# An antibody Fv against a Massilia zinc-finger protein

The starting design was an antibody Fv set against a loop-rich face of a transcription factor zinc-finger domain-containing protein from unclassified Massilia. All structures and binding effects described here came from prediction, not measurement.

Target: MEAYWYKVCPRCDGQGRLVICKRSDNGALFFHCDECEAAWNTAPEIGDPGKVFMGLDIPATRAGMDDIARHGWTQYAKKPYHK

Starting design: VH: QVQLQQSDAELVKPGASVKISCKASGYTYKKYFMHWVKQKPEQGLEWIGYIFFYNGGTKYNEKFKGKATLTADKSSSTAYMQLNSLTSEDSAVYFCKMSGYDYWGQGTTLTVSS VL: DIVMTQSQKFMSTSLGNRVSVTCKASQNIDNYLAWFQQKPGQSPKTLIYSASYRASGVPDRFTGSGSGTDFTLTINNVQSEDLAEYFCQQFDDKETTFGGGTKLEIK

The predicted pose of the binder on its target:
Amino acid sequence: MEAYWYKVCPRCDGQGRLVICKRSDNGALFFHCDECEAAWNTAPEIGDPGKVFMGLDIPATRAGMDDIARHGWTQYAKKPYHK
Amino acid sequence: QVQLQQSDAELVKPGASVKISCKASGYTYKKYFMHWVKQKPEQGLEWIGYIFFYNGGTKYNEKFKGKATLTADKSSSTAYMQLNSLTSEDSAVYFCKMSGYDYWGQGTTLTVSS
Amino acid sequence: DIVMTQSQKFMSTSLGNRVSVTCKASQNIDNYLAWFQQKPGQSPKTLIYSASYRASGVPDRFTGSGSGTDFTLTINNVQSEDLAEYFCQQFDDKETTFGGGTKLEIK
Repeated sequence: MEAYWYKVCPRCDGQGRLVICKRSDNGALFFHCDECEAAWNTAPEIGDPGKVFMGLDIPATRAGMDDIARHGWTQYAKKPYHK
Repeated sequence: QVQLQQSDAELVKPGASVKISCKASGYTYKKYFMHWVKQKPEQGLEWIGYIFFYNGGTKYNEKFKGKATLTADKSSSTAYMQLNSLTSEDSAVYFCKMSGYDYWGQGTTLTVSS
Repeated sequence: DIVMTQSQKFMSTSLGNRVSVTCKASQNIDNYLAWFQQKPGQSPKTLIYSASYRASGVPDRFTGSGSGTDFTLTINNVQSEDLAEYFCQQFDDKETTFGGGTKLEIK
């Protein structure tokens, strides 16, 4: 599965990677930490403790490049995710 | 709300070992890192390492490998740090800190004296 | 290791003044920096997350700025309760590191 990540997770003190994910219910993209499960809906909100949510209960998959491009998020697909 | 309660101060002899505890209360989520930090008087803070509470995975500052051992007990929500082969250089206040939150333990003072 | 340098070990000021505590990283750490306050005999308290976001309950007179390698904690309208030591911490690497600290004294 080709997936992408953007930045290290600020909530877990740099331990996790923020993977670009897609909600199964509406197709919206969000950033999700692969270690602590912290999530943000938009890149400008990353690191804002008032905008974080835990993605544990959201049915979601990793977003591929087709979904990323469709949403205009190619600028955030900085690094291939191989985990 | 969320509290990190550390074990009481310790006075020990050189060469001994000590086990310091850090109990998390008011927090049920398990996917967090517990960090341990050393502070000597008139000196800065040194990061010792962390334990990922969910799976017990650890990482150590190279300076503390062999000195410190980090463990966790999920059932009691308690993290532990064991310090071995104590010398006067190990006399310090030791803090636990939960990742991503403003939660520090109150500190545990360790005094190593002959 | 990423070295965090606070070149000012001591600072002294008067009530109501504006002070700036600086922190320099040995490499680019984006905005992965926290500031914390430690009053005598107490555990540290986080003031600023991610270089510029105030933690819950922190007064507006504390502001964080900077990115990359150069970071500043600014305290406006210094109050008597601001007597403390201030540390920066980087978390862009799995082995987090701290600055050496800056002690703020109030005349």

H: and L: mark the binder's heavy and light chains, each numbered sequentially; unprefixed residues belong to the target. In CDR-H3, H:Lys97 formed a salt bridge with Asp13, and H:Gly100 hydrogen-bonded to Arg11, backbone to backbone. CDR-H1 reached Glu35, Glu37 and Met54, while the light chain covered Lys7, Val8, Pro10 and the stretch from Gly47 to Pro49.

## The CDRs around the target's Cys12 loop

The first design combined H:H35F/H:F53H/L:D92E/L:T96L and was favored by the calculation, becoming the running best. In CDR-H1, H:His35 had only grazed Asp13, whereas phenylalanine lay against Asp13 and Gln15. L:Leu96 came within reach of both, L:Glu92 stayed marginal, and H:His53 remained without a lasting contact. Elsewhere, H:Phe52 met Glu35 and H:Tyr29 lost its hydrogen bond to Cys36. Fuller packing may have helped, but no mutation was isolated.

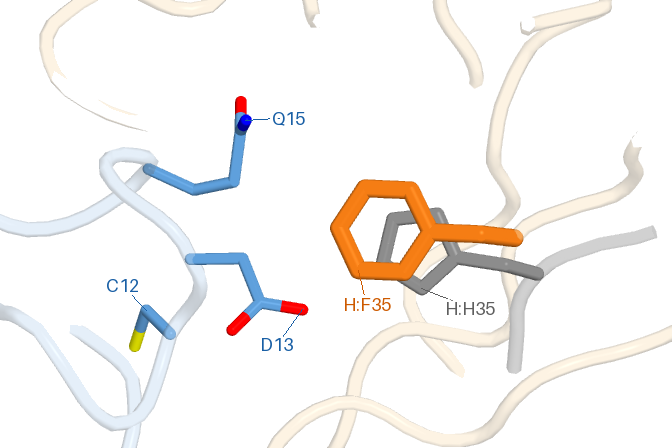
H:H35F near Cys12, Asp13 and Gln15, with the old side chain gray, the new orange and target residues blue. Only one of the repeated predictions is pictured each time, with dashes for its possible hydrogen bonds; only those that persist from model to model count as bonds in the text.

H:Y29F/H:Y101G/L:Y32I scored far below the running best and could not be placed reliably. H:Tyr29 had touched Met54, H:Tyr101 had met Arg11 and Pro49, and L:Tyr32 had covered Lys7, Val8 and Pro10 while hydrogen-bonding to the Val8 backbone. Removing so much aromatic surface was plausibly costly.

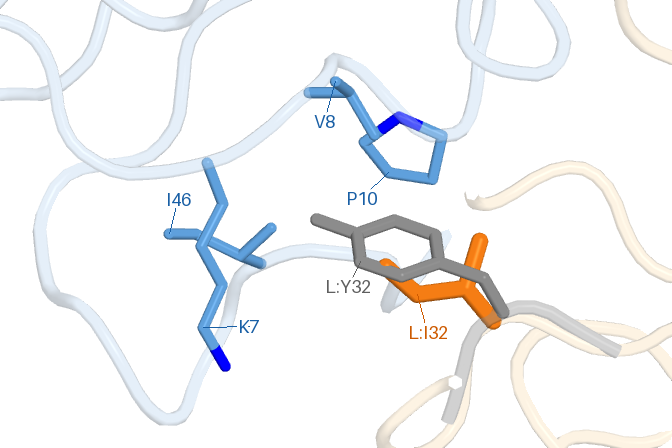
L:Y32I, laid onto the earlier pose, near Lys7, Val8 and Pro10.

H:K97D/H:G100Q/L:S50H was predicted to weaken binding greatly, and its pose was uncertain. Aspartate put a negative charge where lysine had paired with Asp13, suggesting repulsion. The other mutations enlarged small residues beside Arg11 and Gly47.

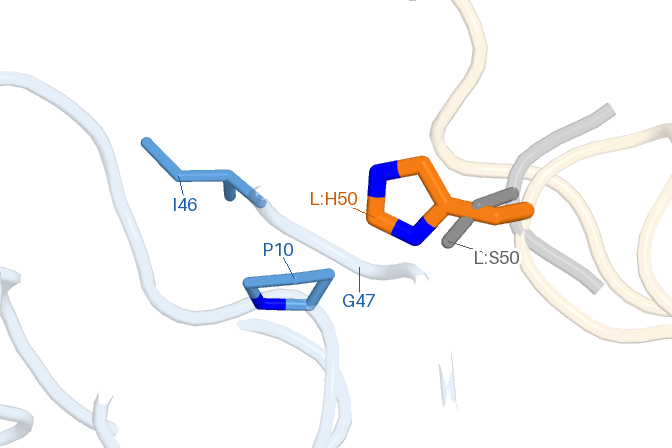
L:S50H near Pro10, Ile46 and Gly47.

H:Y29W/H:K31R/L:D93P/L:L96S came out far behind in the prediction, without a dependable pose. Larger CDR-H1 residues may have disturbed the H:Tyr29 contact with Met54 and the H:Lys31 salt bridge to Glu37. The CDR-L3 positions had only skimmed Asp13 and Gln15, though proline could have reshaped that loop.

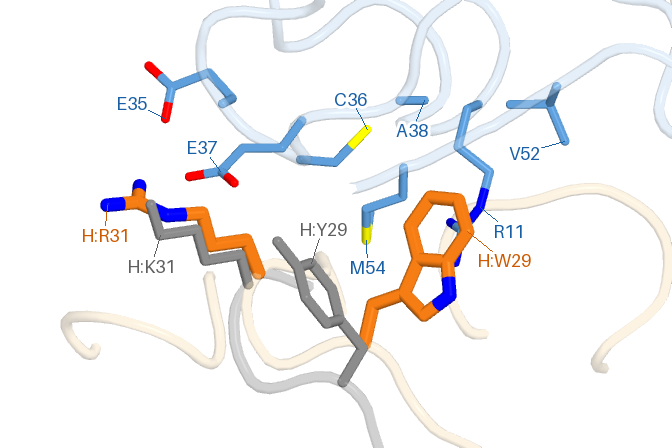
H:Y29W/H:K31R near Arg11, Glu37 and Met54.

H:F35H/L:Y32E/L:L96Y was strongly disfavored by the calculation. It replaced the phenylalanine against Asp13 and Gln15, added bulk nearby, and removed the tyrosine over Val8 and Pro10. With no trustworthy pose, the cause remained open.

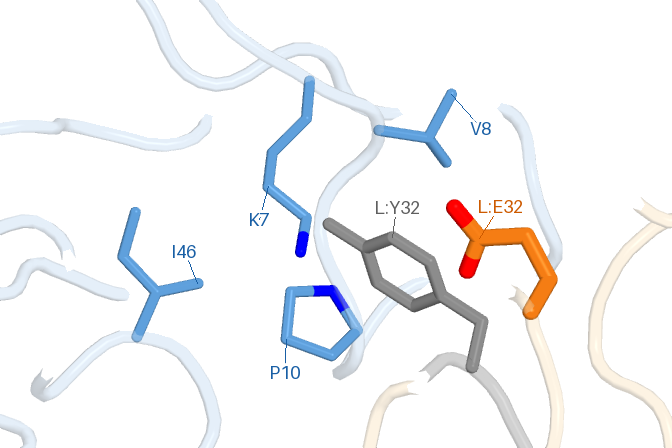
L:Y32E near Lys7, Val8 and Pro10.

H:K97H/H:G100R/L:S50Q/L:Y53N was predicted to be very damaging and left the placement unresolved. Histidine, usually neutral, would be a poor substitute in the Asp13 salt bridge, and arginine brought positive charge toward Arg11. CDR-L2 also exchanged its serine beside Gly47 and its ring along Gly47 to Pro49 for amides.

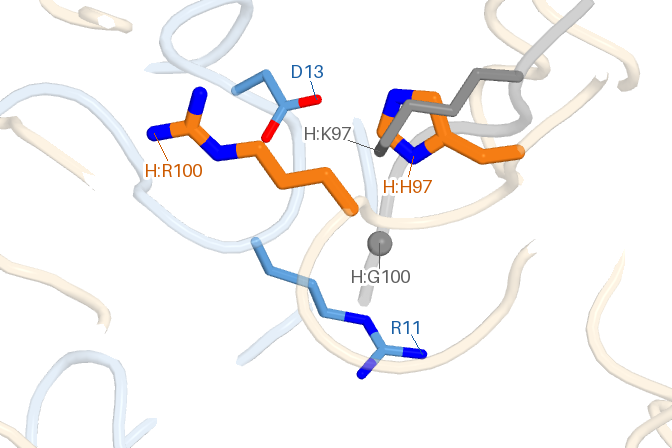
H:K97H/H:G100R near Arg11 and Asp13.

## The light-chain loops and their neighbours

L:K94F, in CDR-L3, scored below the running best. Lysine had rested against Gln15, and the mutant had no convincing pose. A flexible, polar side chain may suit that glutamine better than a rigid hydrophobic ring.

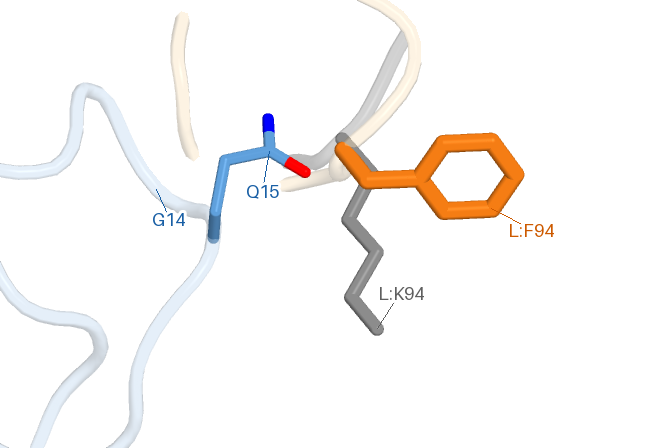
L:K94F near Gly14 and Gln15.

For H:S99G/H:Y101L/L:D30E/L:F91V, the prediction was much weaker binding, with no reliable pose. Side chains shrank at H:Ser99 against Cys12, H:Tyr101 against Arg11 and Pro49, and L:Phe91 against Pro10 and Asp13, possibly leaving gaps. L:Asp30, the salt-bridge partner of Lys7, was also lengthened.

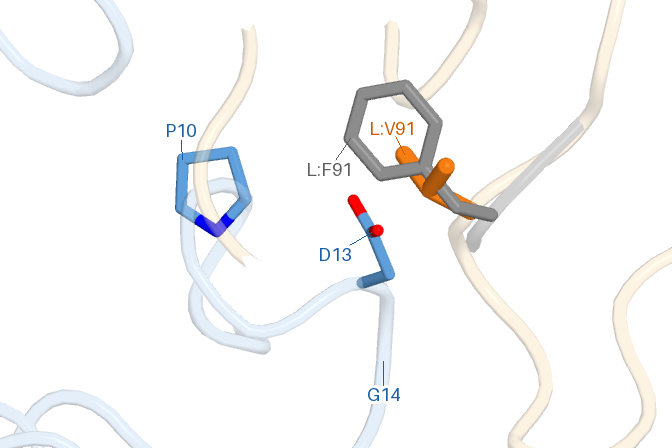
L:F91V near Pro10, Asp13 and Gly14.

L:Y32D/L:Y53K/L:F91Y came out ahead in the prediction and was carried forward. In CDR-L1, L:Asp32 traded tyrosine's broad coverage for a salt bridge to Lys7, still touching Val8. L:Tyr91 kept Pro10 and Asp13 and added Val8 and Gly14, while L:Lys53 left Gly47 to Pro49 for a hydrogen bond to the Pro44 backbone.

Nearby, L:Asn31 bonded to Lys7 and L:Tyr49 to Gly47. Lost were the L:Asp30 salt bridge, the H:Tyr50 bond to Gln15 and the H:Phe52 contact. Glutamate at L:32 had appeared in a disfavored design, so the difference may lie in side-chain length or the accompanying mutations.

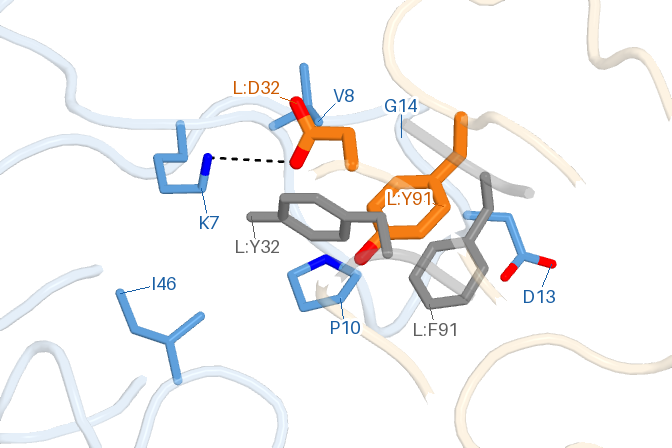
L:Y32D/L:F91Y near Lys7, Val8, Pro10 and Asp13.

The calculation disfavored H:F35H/L:E92Y/L:L96P. Histidine only brushed Asp13 and Gln15, where phenylalanine had sat closely, and neither CDR-L3 replacement made substantial contact. L:Tyr49 also lost its bond to Gly47. This fitted a preference for H:Phe35, although that position never changed without L:96.

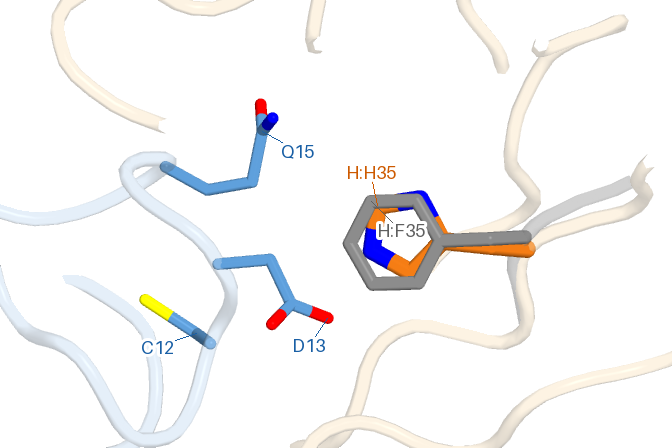
H:F35H near Cys12, Asp13 and Gln15.

L:Y91N was predicted to weaken binding. Asparagine retained Asp13 but gave up Val8, Pro10 and Gly14, suggesting that a large ring was needed to span this patch.

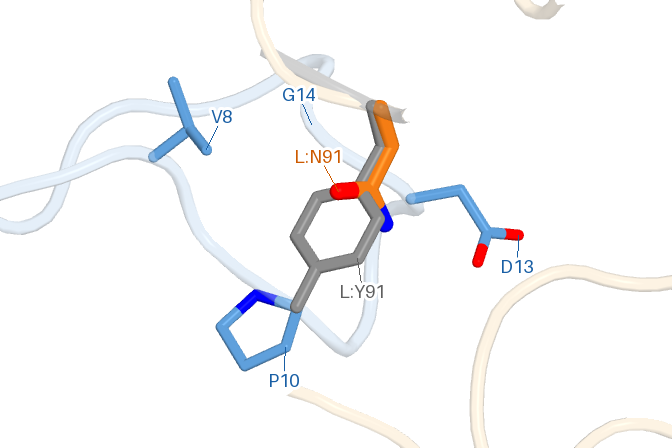
L:Y91N near Val8, Pro10, Asp13 and Gly14.

L:S50N, in CDR-L2, was predicted to strengthen binding and joined the running best. Serine had by now only grazed Pro10; asparagine lay against it and hydrogen-bonded to Lys7 and the Ile46 backbone. That apparently outweighed lost hydrogen bonds from L:Asn31, L:Tyr49 and L:Lys53. An amide can both donate and accept, and this one may have had the right reach, though the larger histidine and glutamine were tried only in combinations.

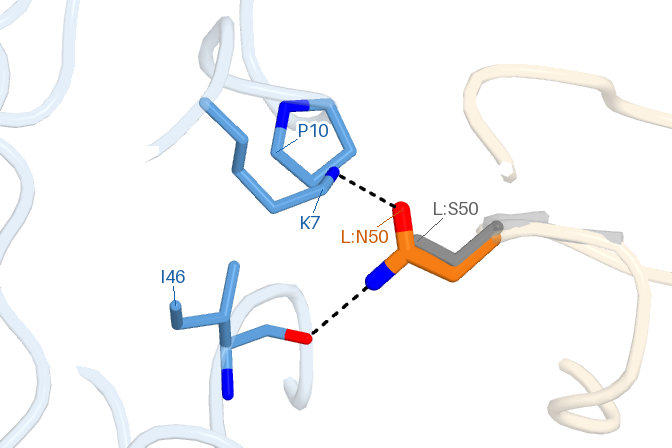
L:S50N near Lys7, Pro10 and Ile46.

## Around the target's Arg11, Pro49 and Met54

H:Y29F, in CDR-H1, came out behind in the prediction. Phenylalanine kept tyrosine's contact with Met54 and added Arg11 and Val52, so the contacts did not explain the cost of removing the hydroxyl.

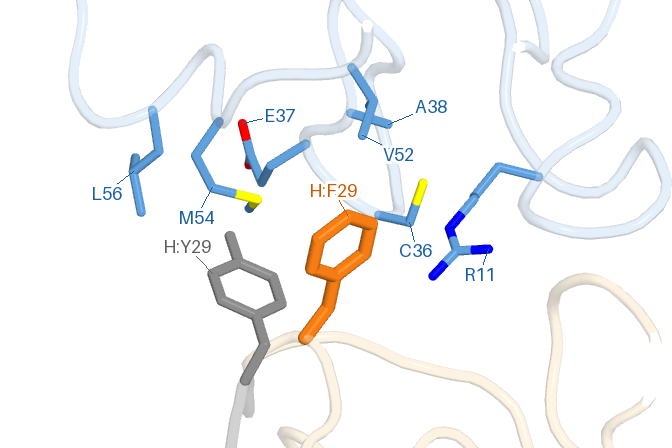
H:Y29F near Arg11, Val52 and Met54.

The framework mutation L:Y49S scored far below the running best. Tyrosine had leaned on Gly47 and hydrogen-bonded to the Asp48 backbone, whereas serine scarcely reached Gly47. L:Asn31 and L:Lys53 regained hydrogen bonds, but L:Lys94 lost its bond to Gln15 and L:Leu96 its packing against Asp13. The tyrosine probably helped to position the light chain as a whole.

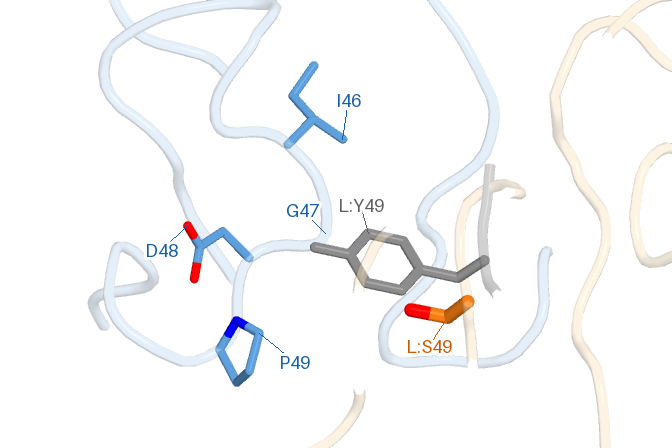
L:Y49S near Gly47, Asp48 and Pro49.

H:G100Y, in CDR-H3, was predicted to be damaging. Tyrosine touched Arg11, but the backbone hydrogen bond disappeared. Glycine may allow a close main-chain approach, a reading consistent with the earlier glutamine and arginine designs.

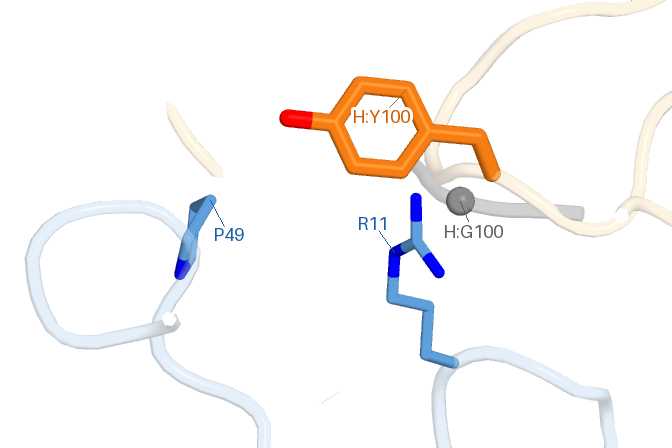
H:G100Y near Arg11 and Pro49.

L:A55L, in CDR-L2, was predicted to be advantageous and was kept. Alanine had made no persistent contact, while leucine reached Pro49, probably adding hydrophobic packing against the proline ring.

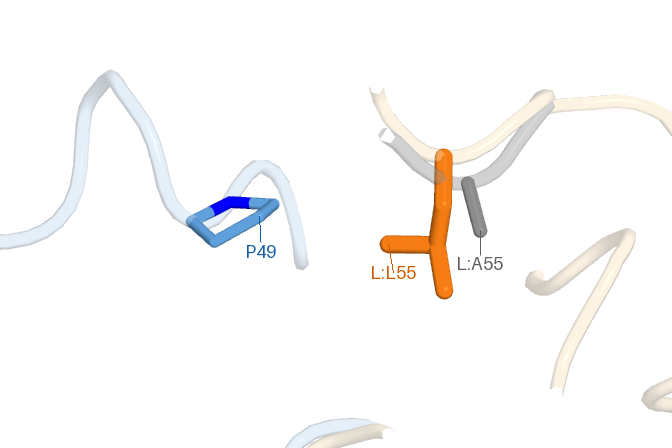
L:A55L near Pro49.

## The whole interface

The best design carried H:H35F/H:F53H and L:Y32D/L:S50N/L:Y53K/L:A55L/L:F91Y/L:D92E/L:T96L. It scored far above the start, with a confidently predicted interface.

Final design: VH: QVQLQQSDAELVKPGASVKISCKASGYTYKKYFMFWVKQKPEQGLEWIGYIFHYNGGTKYNEKFKGKATLTADKSSSTAYMQLNSLTSEDSAVYFCKMSGYDYWGQGTTLTVSS VL: DIVMTQSQKFMSTSLGNRVSVTCKASQNIDNDLAWFQQKPGQSPKTLIYNASKRLSGVPDRFTGSGSGTDFTLTINNVQSEDLAEYFCQQYEDKELTFGGGTKLEIK

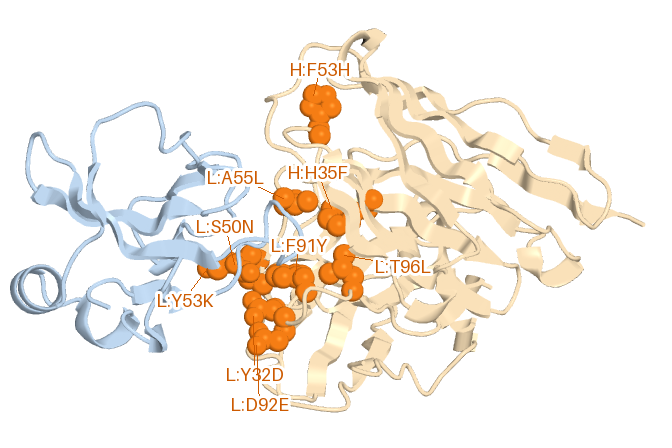
The final complex, with the target pale blue, the binder pale orange and side chains that differ from the start as orange spheres.

On the light chain, single mutations gave the clearest guidance. The predictions favored a broad ring at L:91 over Val8 and Pro10, tyrosine at L:49 along Gly47 and Asp48, a short amide at L:50 between Lys7 and Ile46, and leucine at L:55 against Pro49. They also favored keeping L:Lys94 beside Gln15 and, on the heavy chain, H:Gly100 against Arg11 and H:Tyr29 beside Met54.

With support only from combinations, the predictions favored complementary charges (H:Lys97 for Asp13, H:Lys31 for Glu37, L:Asp32 for Lys7) and the rings of H:Phe35 and H:Tyr101. They argued against shrinking the tyrosines at L:49 and L:91, adding bulk at H:100, or placing phenylalanine at H:29 or L:94.